# Mutating a minibinder against an HxlR family regulator

The target was the HxlR family transcriptional regulator from Rivihabitans pingtungensis.

Target sequence: MSASPCTSACPVQTVVDLIQGKWTPQILRALLPGMCRFTCLRRQLPGISAKVLSQRLRELEAQGLLLRTVLPCVPPAVEYRLSASGAELADLLGSLYHFGVRHLNQHTRYAA

Starting minibinder sequence: GPLGTPVGAAYYVDDDGRRVAVSFVFDEDDDDRLHAYIYYEDEPKPTIEILSEDEVKAFLQEPDRVLDEEAPDLLAELN

Computed backbone of the complex, before any changes:
């Protein structure tokens, strides 16, 4: 896909849009250790339905954030892993998580 | 390879004695319906059928089906 011709969204907003889907941060972080199959991801994400997980995986693949590999068995198995861009974003999400923890601790501790 | 997301599979032996594997897939263009990719041991390509949720439940509940790791989760979700 060529450079985005979309509205005047800034690059930061573009990243926010990529991760705003429910489950998207959790899926990306679940793939950091390595490749997973569908059931491996589903078990790490309690409460997600098969339909929602399937939709999110398809969306993330279309956005270039994960890669899908079809294995030559019968029936074929599918593995999911982060692309280079997906791994960068997952690391950024880790930094966001740590910031959030520090921020909440400062508010919680001072309020007590 | 499959264009969708496999979400469960089952195995059985048909009336002709052939081993059969069925993979249930949410297809790229139709997330509301499951597609059954049916692999017969002696055929190079699968037969593809679109099934309702009730048909998938009935299929998975047949006593001669051997379920993979994912199929019990799929069956529970369909109930």
């Amino acid at each position: 896909m060529s450079a985005s011709p979309c509205t005047s969204a800034c690059p930061v907003q573009t990243v926010v849009d990529l991760i705003q889907g429910k489950w998207t941060p959790q899926i990306l972080r679940a793939l950091l250790p390595g490749m997973c199959r569908f059931t491996c991801l589903r078990r790490q994400l309690p409460g997600i339905s098969a339909k929602v997980l399937s939709q999110r995986l398809r969306e993330l693949e279309a956005q270039g954030l994960l890669l899908r590999t079809v294995l030559p068995c019968v029936p074929p198995a599918v593995e999911y892993r982060l692309s280079a861009s997906g791994a960068e974003l997952a690391d950024l999400l880790g930094s966001l998580y740590h910031f959030g923890v520090r921020h909440l601790n400062q508010h919680t501790r001072y309020a007590a | 390879g499959p264009l969708g997301t496999p979400v469960g599979a089952a195995y059985y032996v048909d009336d002709d004695g052939r081993r059969v594997a069925v993979s249930f897939v949410f297809d790229e263009d139709d997330d509301d319906r499951l597609h059954a990719y049916i692999y017969y041991e002696d055929e190079p390509k699968p037969t593809i059928e679109i099934l309702s949720e009730d048909e998938v439940k009935a299929f998975l509940q047949e006593p001669d089906r051997v379920l993979d790791e994912e199929a019990p989760d799929l069956l529970a979700e369909l109930n």

All structures and binding effects were computed predictions, not experimental measurements.

## 1. T5A and F26M

T5A with F26M was flagged for a large predicted loss of affinity. Binder Thr5, in a loop, had touched target Phe38 and hydrogen-bonded to Ser54, while binder Phe26, on strand 2, had covered target Ala50, Lys51 and Ser54. The variant could not be placed reliably. Reduced packing was a plausible cause, but neither mutation could be blamed alone.

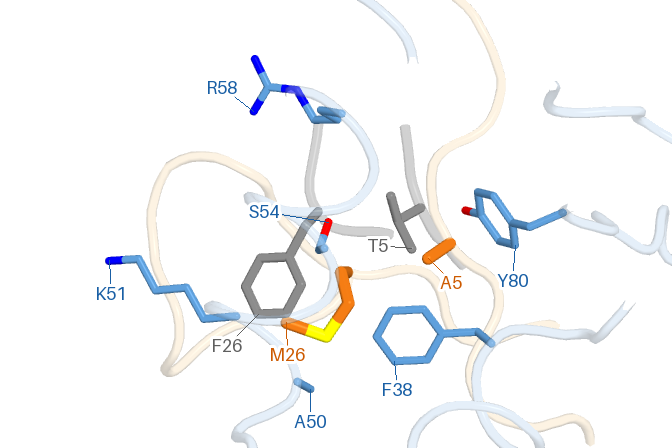
T5A and F26M near target Phe38, Ala50, Lys51 and Ser54, with old side chains gray, new ones orange and target residues blue. Dashes in these pictures mark polar contacts in a single prediction; the discussion ignores those that don't recur across predictions.

## 2. E70R

Relative to the running best, still the starting design, E70R reduced predicted binding. Binder Glu70, on helix 2, had rested against target Thr39 and hydrogen-bonded to its backbone. The arginine variant's position was uncertain, perhaps because a hydrogen-bond acceptor had become a cation near target Arg42 and Arg43.

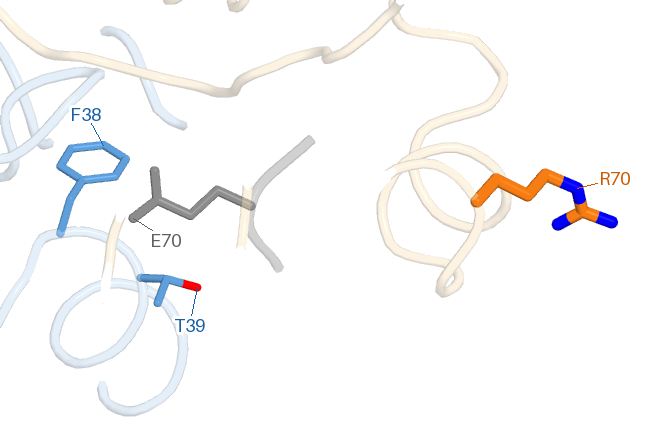
E70R laid onto the earlier pose, beside target Phe38 and Thr39.

## 3. A9V

Incorporating A9V was predicted to reduce affinity sharply. Binder Ala9, on strand 1, had only grazed target Pro75, yet valine left no dependable model of the complex. So slight a contact did not explain the loss.

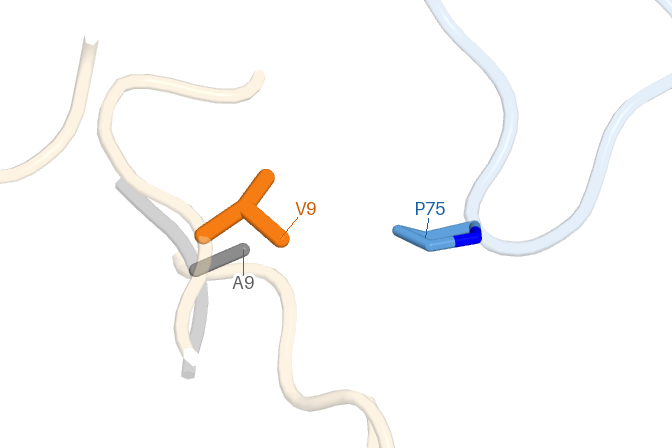
A9V beside target Pro75.

## 4. F26Q and D73Q

The verdict on F26Q with D73Q was much poorer predicted binding. The binder lost the ring that had lain over target Ala50, Lys51 and Ser54, along with a helix 2 acid at the fringe of target Thr39, Arg42 and Arg43. No convincing complex emerged. Lost packing, lost charge attraction or both could have been responsible.

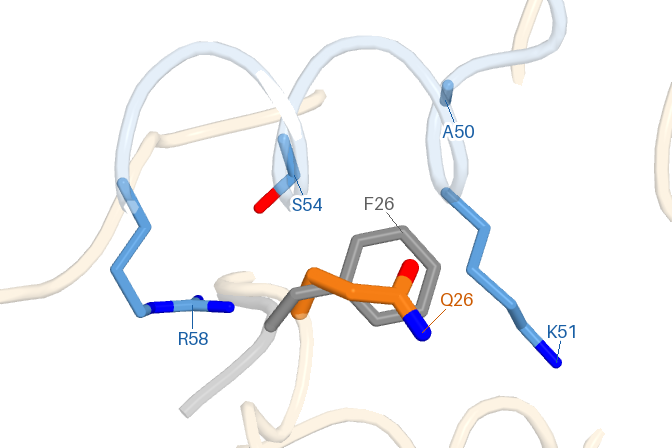
F26Q laid onto the earlier pose, near target Ala50, Lys51, Ser54 and Arg58.

## 5. E28S

E28S drew a flag for a steep drop in computed affinity. Binder Glu28, in a loop, had made only glancing contact with target Arg58, but the serine variant had no well-defined placement. Because opposite charges attract without close packing, the acid may have mattered more than its contact suggested.

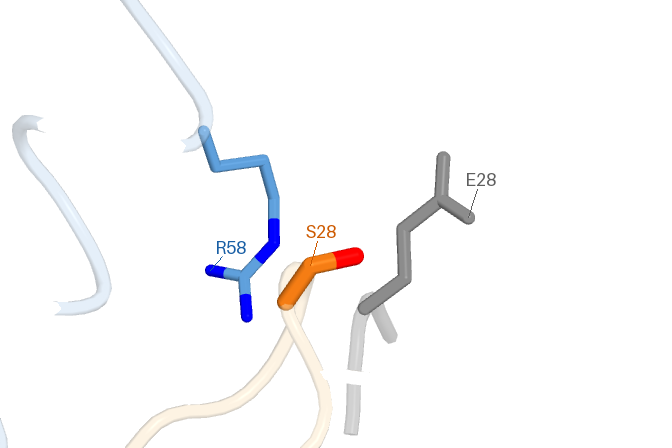
E28S superimposed on the earlier pose, beside target Arg58.

## 6. Y39S

What Y39S did to modelled binding was reduce it greatly. Binder Tyr39, on strand 3, had lain against the target loop of Val74, Pro75 and Pro76. Aromatic rings pair well with prolines, and serine was probably too small and polar to cover this patch. The variant's binding mode remained unresolved.

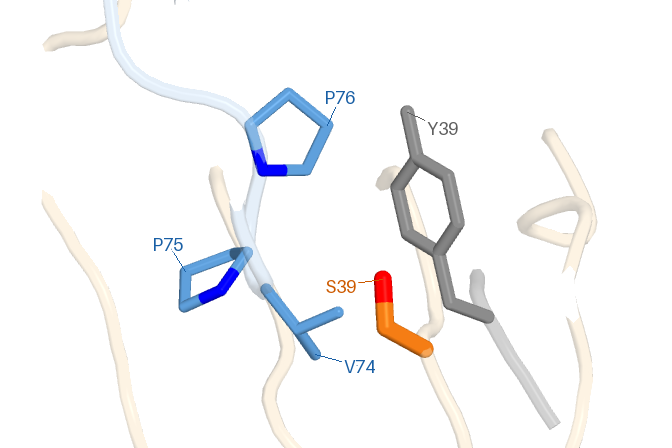
Y39S at target Val74, Pro75 and Pro76.

## 7. E69N

Introducing E69N was expected to lower affinity severely. Binder Glu69, on helix 2, had brushed target Thr39 and Arg43, and its shorter, neutral replacement gave no trustworthy pose. This again suggested that an acid near a target arginine was useful even when contact was light.

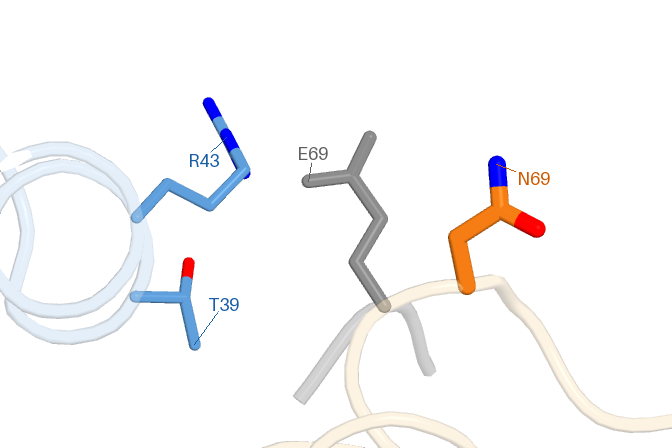
E69N near target Thr39 and Arg43.

## 8. E70L

The bottom line on E70L was poorer predicted binding. Leucine could not reproduce binder Glu70's hydrogen bond to the backbone of target Thr39, and it found no lasting contact of its own. The binder shifted, losing the hydrogen bond from its Asp31 to target Gln55 and the salt bridge from its Glu77 to target Arg42. A polar anchor at position 70 apparently helped hold the wider interface in register.

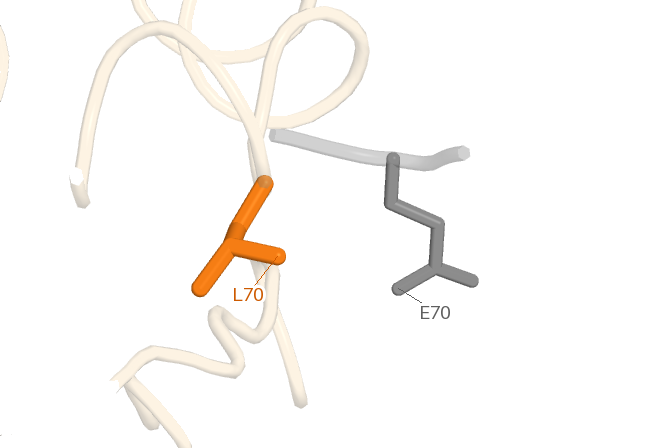
E70L, with the old binder laid onto the new pose.

## 9. P6W

P6W was flagged for a major loss of predicted affinity. Binder Pro6, in a loop, had sat against target Val78, whereas the tryptophan variant could not be positioned with confidence. The indole may have been too bulky, or the loop may have needed proline's rigidity.

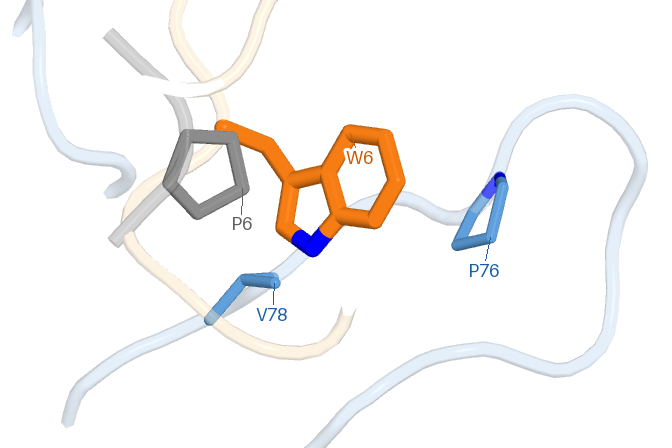
P6W near target Pro76 and Val78.

## 10. L60M and L74F

Compared with the running best, L60M with L74F greatly weakened computed binding. Binder Leu60, on helix 1, had no persistent contact with the target, and binder Leu74, on helix 2, had merely skimmed target Arg42. These contacts did not account for the absence of a credible complex, although disturbed packing within the binder was conceivable.

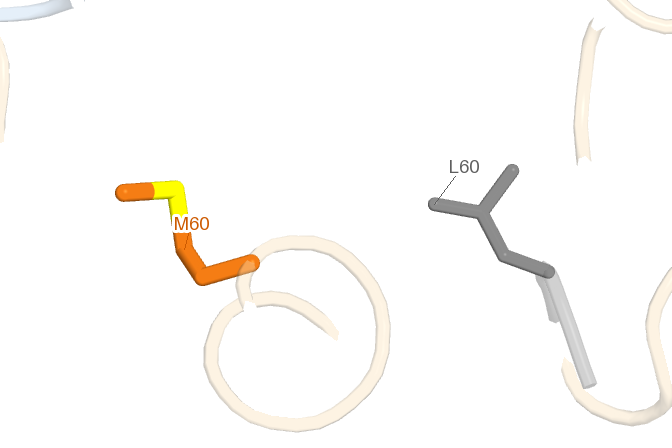
L60M laid onto the earlier pose.

## 11. A21K

Incorporating A21K was predicted to reduce affinity. Binder Ala21, on strand 2, had nestled against target Pro75, and with lysine the pose became uncertain. A long, charged side chain presumably suited this nonpolar contact less well than a methyl group.

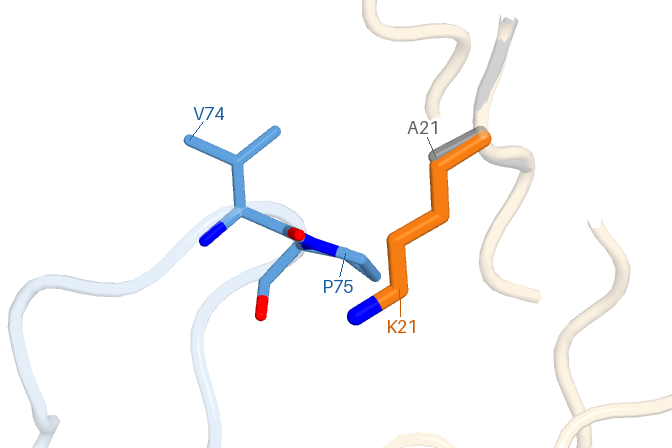
A21K superimposed on the earlier pose, beside target Val74 and Pro75.

## 12. T5F

The verdict on T5F was improved predicted binding, and the variant became the running best. Binder Thr5 had contacted target Phe38 and Ser54, hydrogen-bonding to the latter. Phenylalanine instead reached target Leu57, Arg58, Glu61, Arg68 and Tyr80. Elsewhere, binder Glu69 settled against target Thr39, while binder Asp31 lost its hydrogen bond to target Gln55. Seating a ring among leucine, tyrosine and the aliphatic stems of charged residues seemed to outweigh the lost hydrogen bonds.

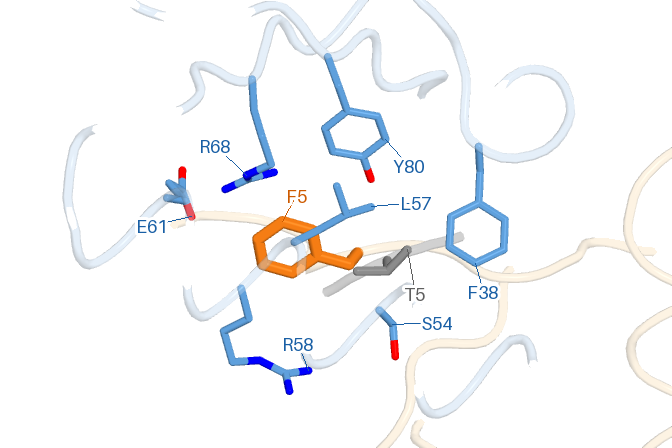
T5F among target Phe38, Ser54, Leu57, Arg58, Glu61, Arg68 and Tyr80.

## 13. V66E

V66E, added to the T5F design, was flagged as making little difference to predicted affinity. Neither valine nor glutamate at this binder loop position engaged the target consistently, suggesting that extra negative charge was not useful just anywhere. The mutation was not retained.

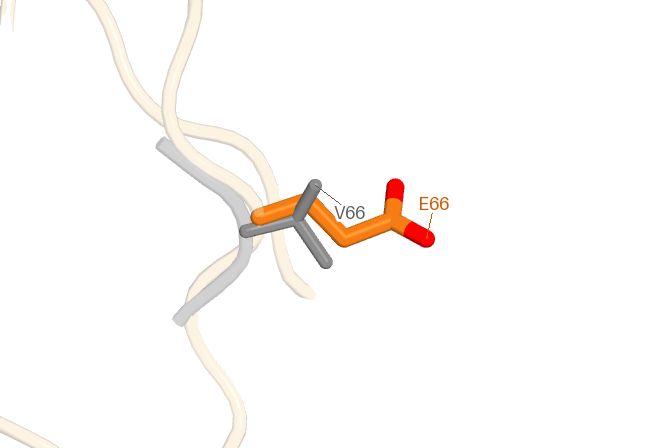
V66E, with no target residue near enough to be shown.

## 14. E70D

Relative to the running best, E70D greatly improved modelled binding, and it was carried forward with T5F. Binder Glu70 had touched target Phe38 and Thr39, hydrogen-bonding to both the backbone and side chain of Thr39. Aspartate still touched and hydrogen-bonded to Thr39, though not to its backbone.

The gains lay farther along helix 2, where binder Asp73 now leaned on target Arg42 and binder Glu77 hydrogen-bonded to the backbone of target Lys51. The shorter side chain may have let the helix seat more closely while preserving the carboxylate that arginine and leucine lacked.

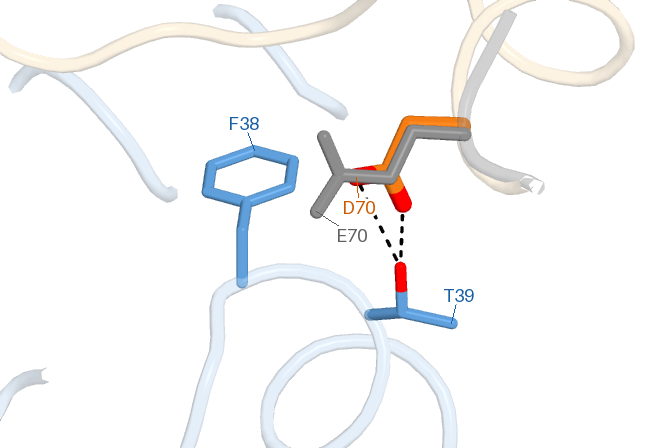
E70D beside target Phe38 and Thr39.

## 15. V7Y and D73K

Introducing V7Y with D73K was expected to cut affinity sharply. Binder Val7, on strand 1, had fitted against target Phe38 and Ala50, and binder Asp73 against target Arg42. The variant had no reliable bound arrangement. Tyrosine could have crowded its site and lysine could have repelled the arginine, but the effects were not separated.

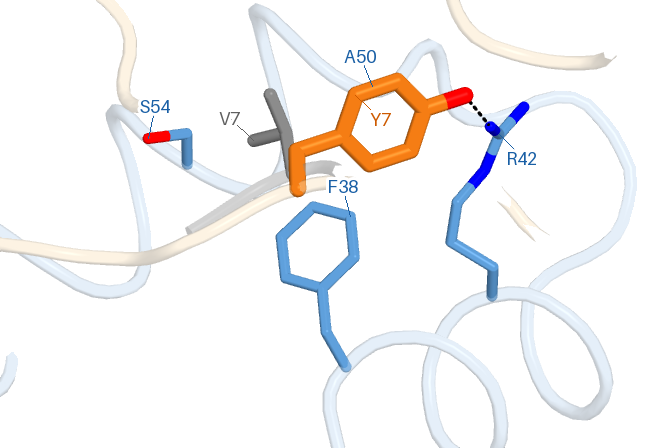
V7Y near target Phe38, Arg42, Ala50 and Ser54.

## 16. F5T

The bottom line on the reversion F5T was poorer computed binding. Threonine touched target Phe38 and Tyr80 and hydrogen-bonded to the latter, but gave up the ring's contacts with Leu57, Arg58, Glu61 and Arg68. Binder Glu69 gained a salt bridge to target Arg43, while binder Glu77 lost its bond to the backbone of target Lys51. Broad packing again appeared more valuable than a hydrogen bond at position 5, and Phe5 stayed.

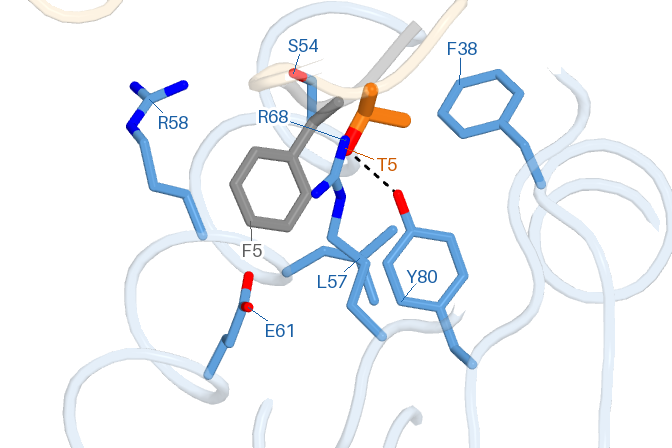
F5T among target Phe38, Ser54, Leu57, Arg58, Glu61, Arg68 and Tyr80.

## 17. V25K

V25K was flagged for a large fall in predicted affinity. Binder Val25, on strand 2, had made no sustained target contact, so lost contacts could not explain the variant's ill-defined pose. Lysine might have unsettled the binder's fold or placed unfavorable charge near target Arg58.

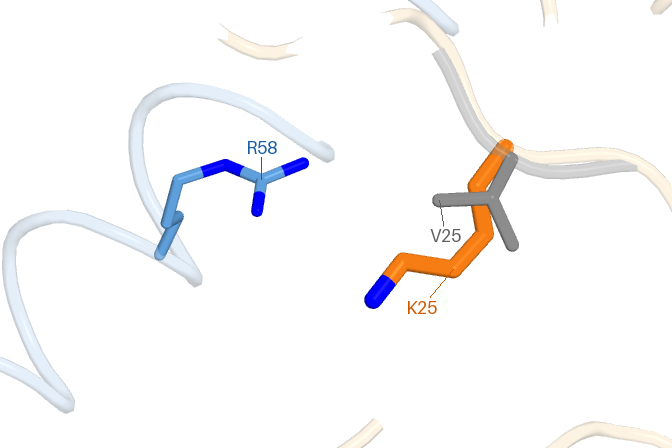
V25K laid onto the earlier pose, near target Arg58.

## 18. A9T and P72S

What A9T with P72S did to predicted binding was improve it, and both mutations joined the running best. Binder Thr9 only grazed target Pro75, as alanine had, and binder position 72, on helix 2, lacked a stable target contact before and after. Binder Glu69 gained a salt bridge to target Arg43, while binder Ser23 left target Pro75 and binder Glu77 lost its bond to the backbone of target Lys51.

Replacing a helical proline may have relaxed helix 2, but neither mutation was tested alone. Since threonine resembles valine in size and branching, bulk alone seemed an unlikely explanation for the earlier A9V result.

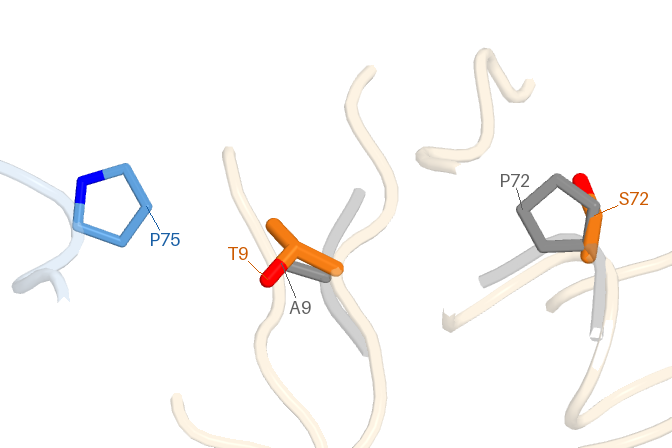
A9T and P72S, with target Pro75.

## The final design and what the target favored

The overall best design carried T5F, A9T, E70D and P72S. Its interface was modelled with confidence, and its predicted binding was far better than that of the starting design.

Final sequence: GPLGFPVGTAYYVDDDGRRVAVSFVFDEDDDDRLHAYIYYEDEPKPTIEILSEDEVKAFLQEPDRVLDEDASDLLAELN

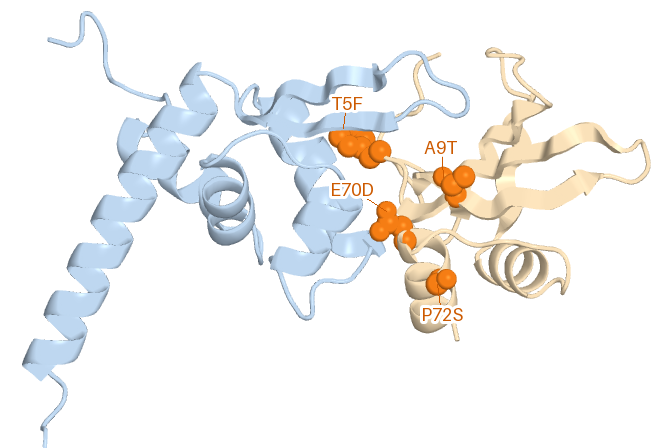
The final complex, with the target pale blue, the binder pale orange and the side chains that differ from the start as orange spheres.

The predictions favored an aromatic ring at binder position 5, against target Leu57, Arg58, Glu61, Arg68 and Tyr80. Beside it, binder Gly4 made a backbone hydrogen bond to target Arg68, and compact nonpolar residues completed the segment: binder Pro6 on target Val78, and binder Val7 on target Phe38 and Ala50. The target loop from Val74 to Pro76 was best served by the binder's aromatic Tyr39 and small Ala21, with Tyr11 alongside. Binder Phe26 covered target Ala50 and Lys51, although it, like Val7, was changed only in paired mutations.

Around target Thr39, Arg42 and Arg43, the predictions favored acids on binder helix 2, especially the short aspartate at position 70. In the final model, binder Asp70 and Asp73 formed salt bridges with target Arg42, binder Glu69 paired with target Arg43, and binder Glu77 hydrogen-bonded to the backbone of target Ala50. Elsewhere, binder Glu28 and Glu53 met target Arg58 and Lys51, respectively.

The predictions disfavored neutral replacements for binder Glu28, Glu69 or the acid at position 70, as well as positive charge at positions 21, 25 or 70. They also went against serine at 39, tryptophan at 6 and valine at 9. Overall, they favored fitted nonpolar contacts supported by acids placed near the target's basic side chains.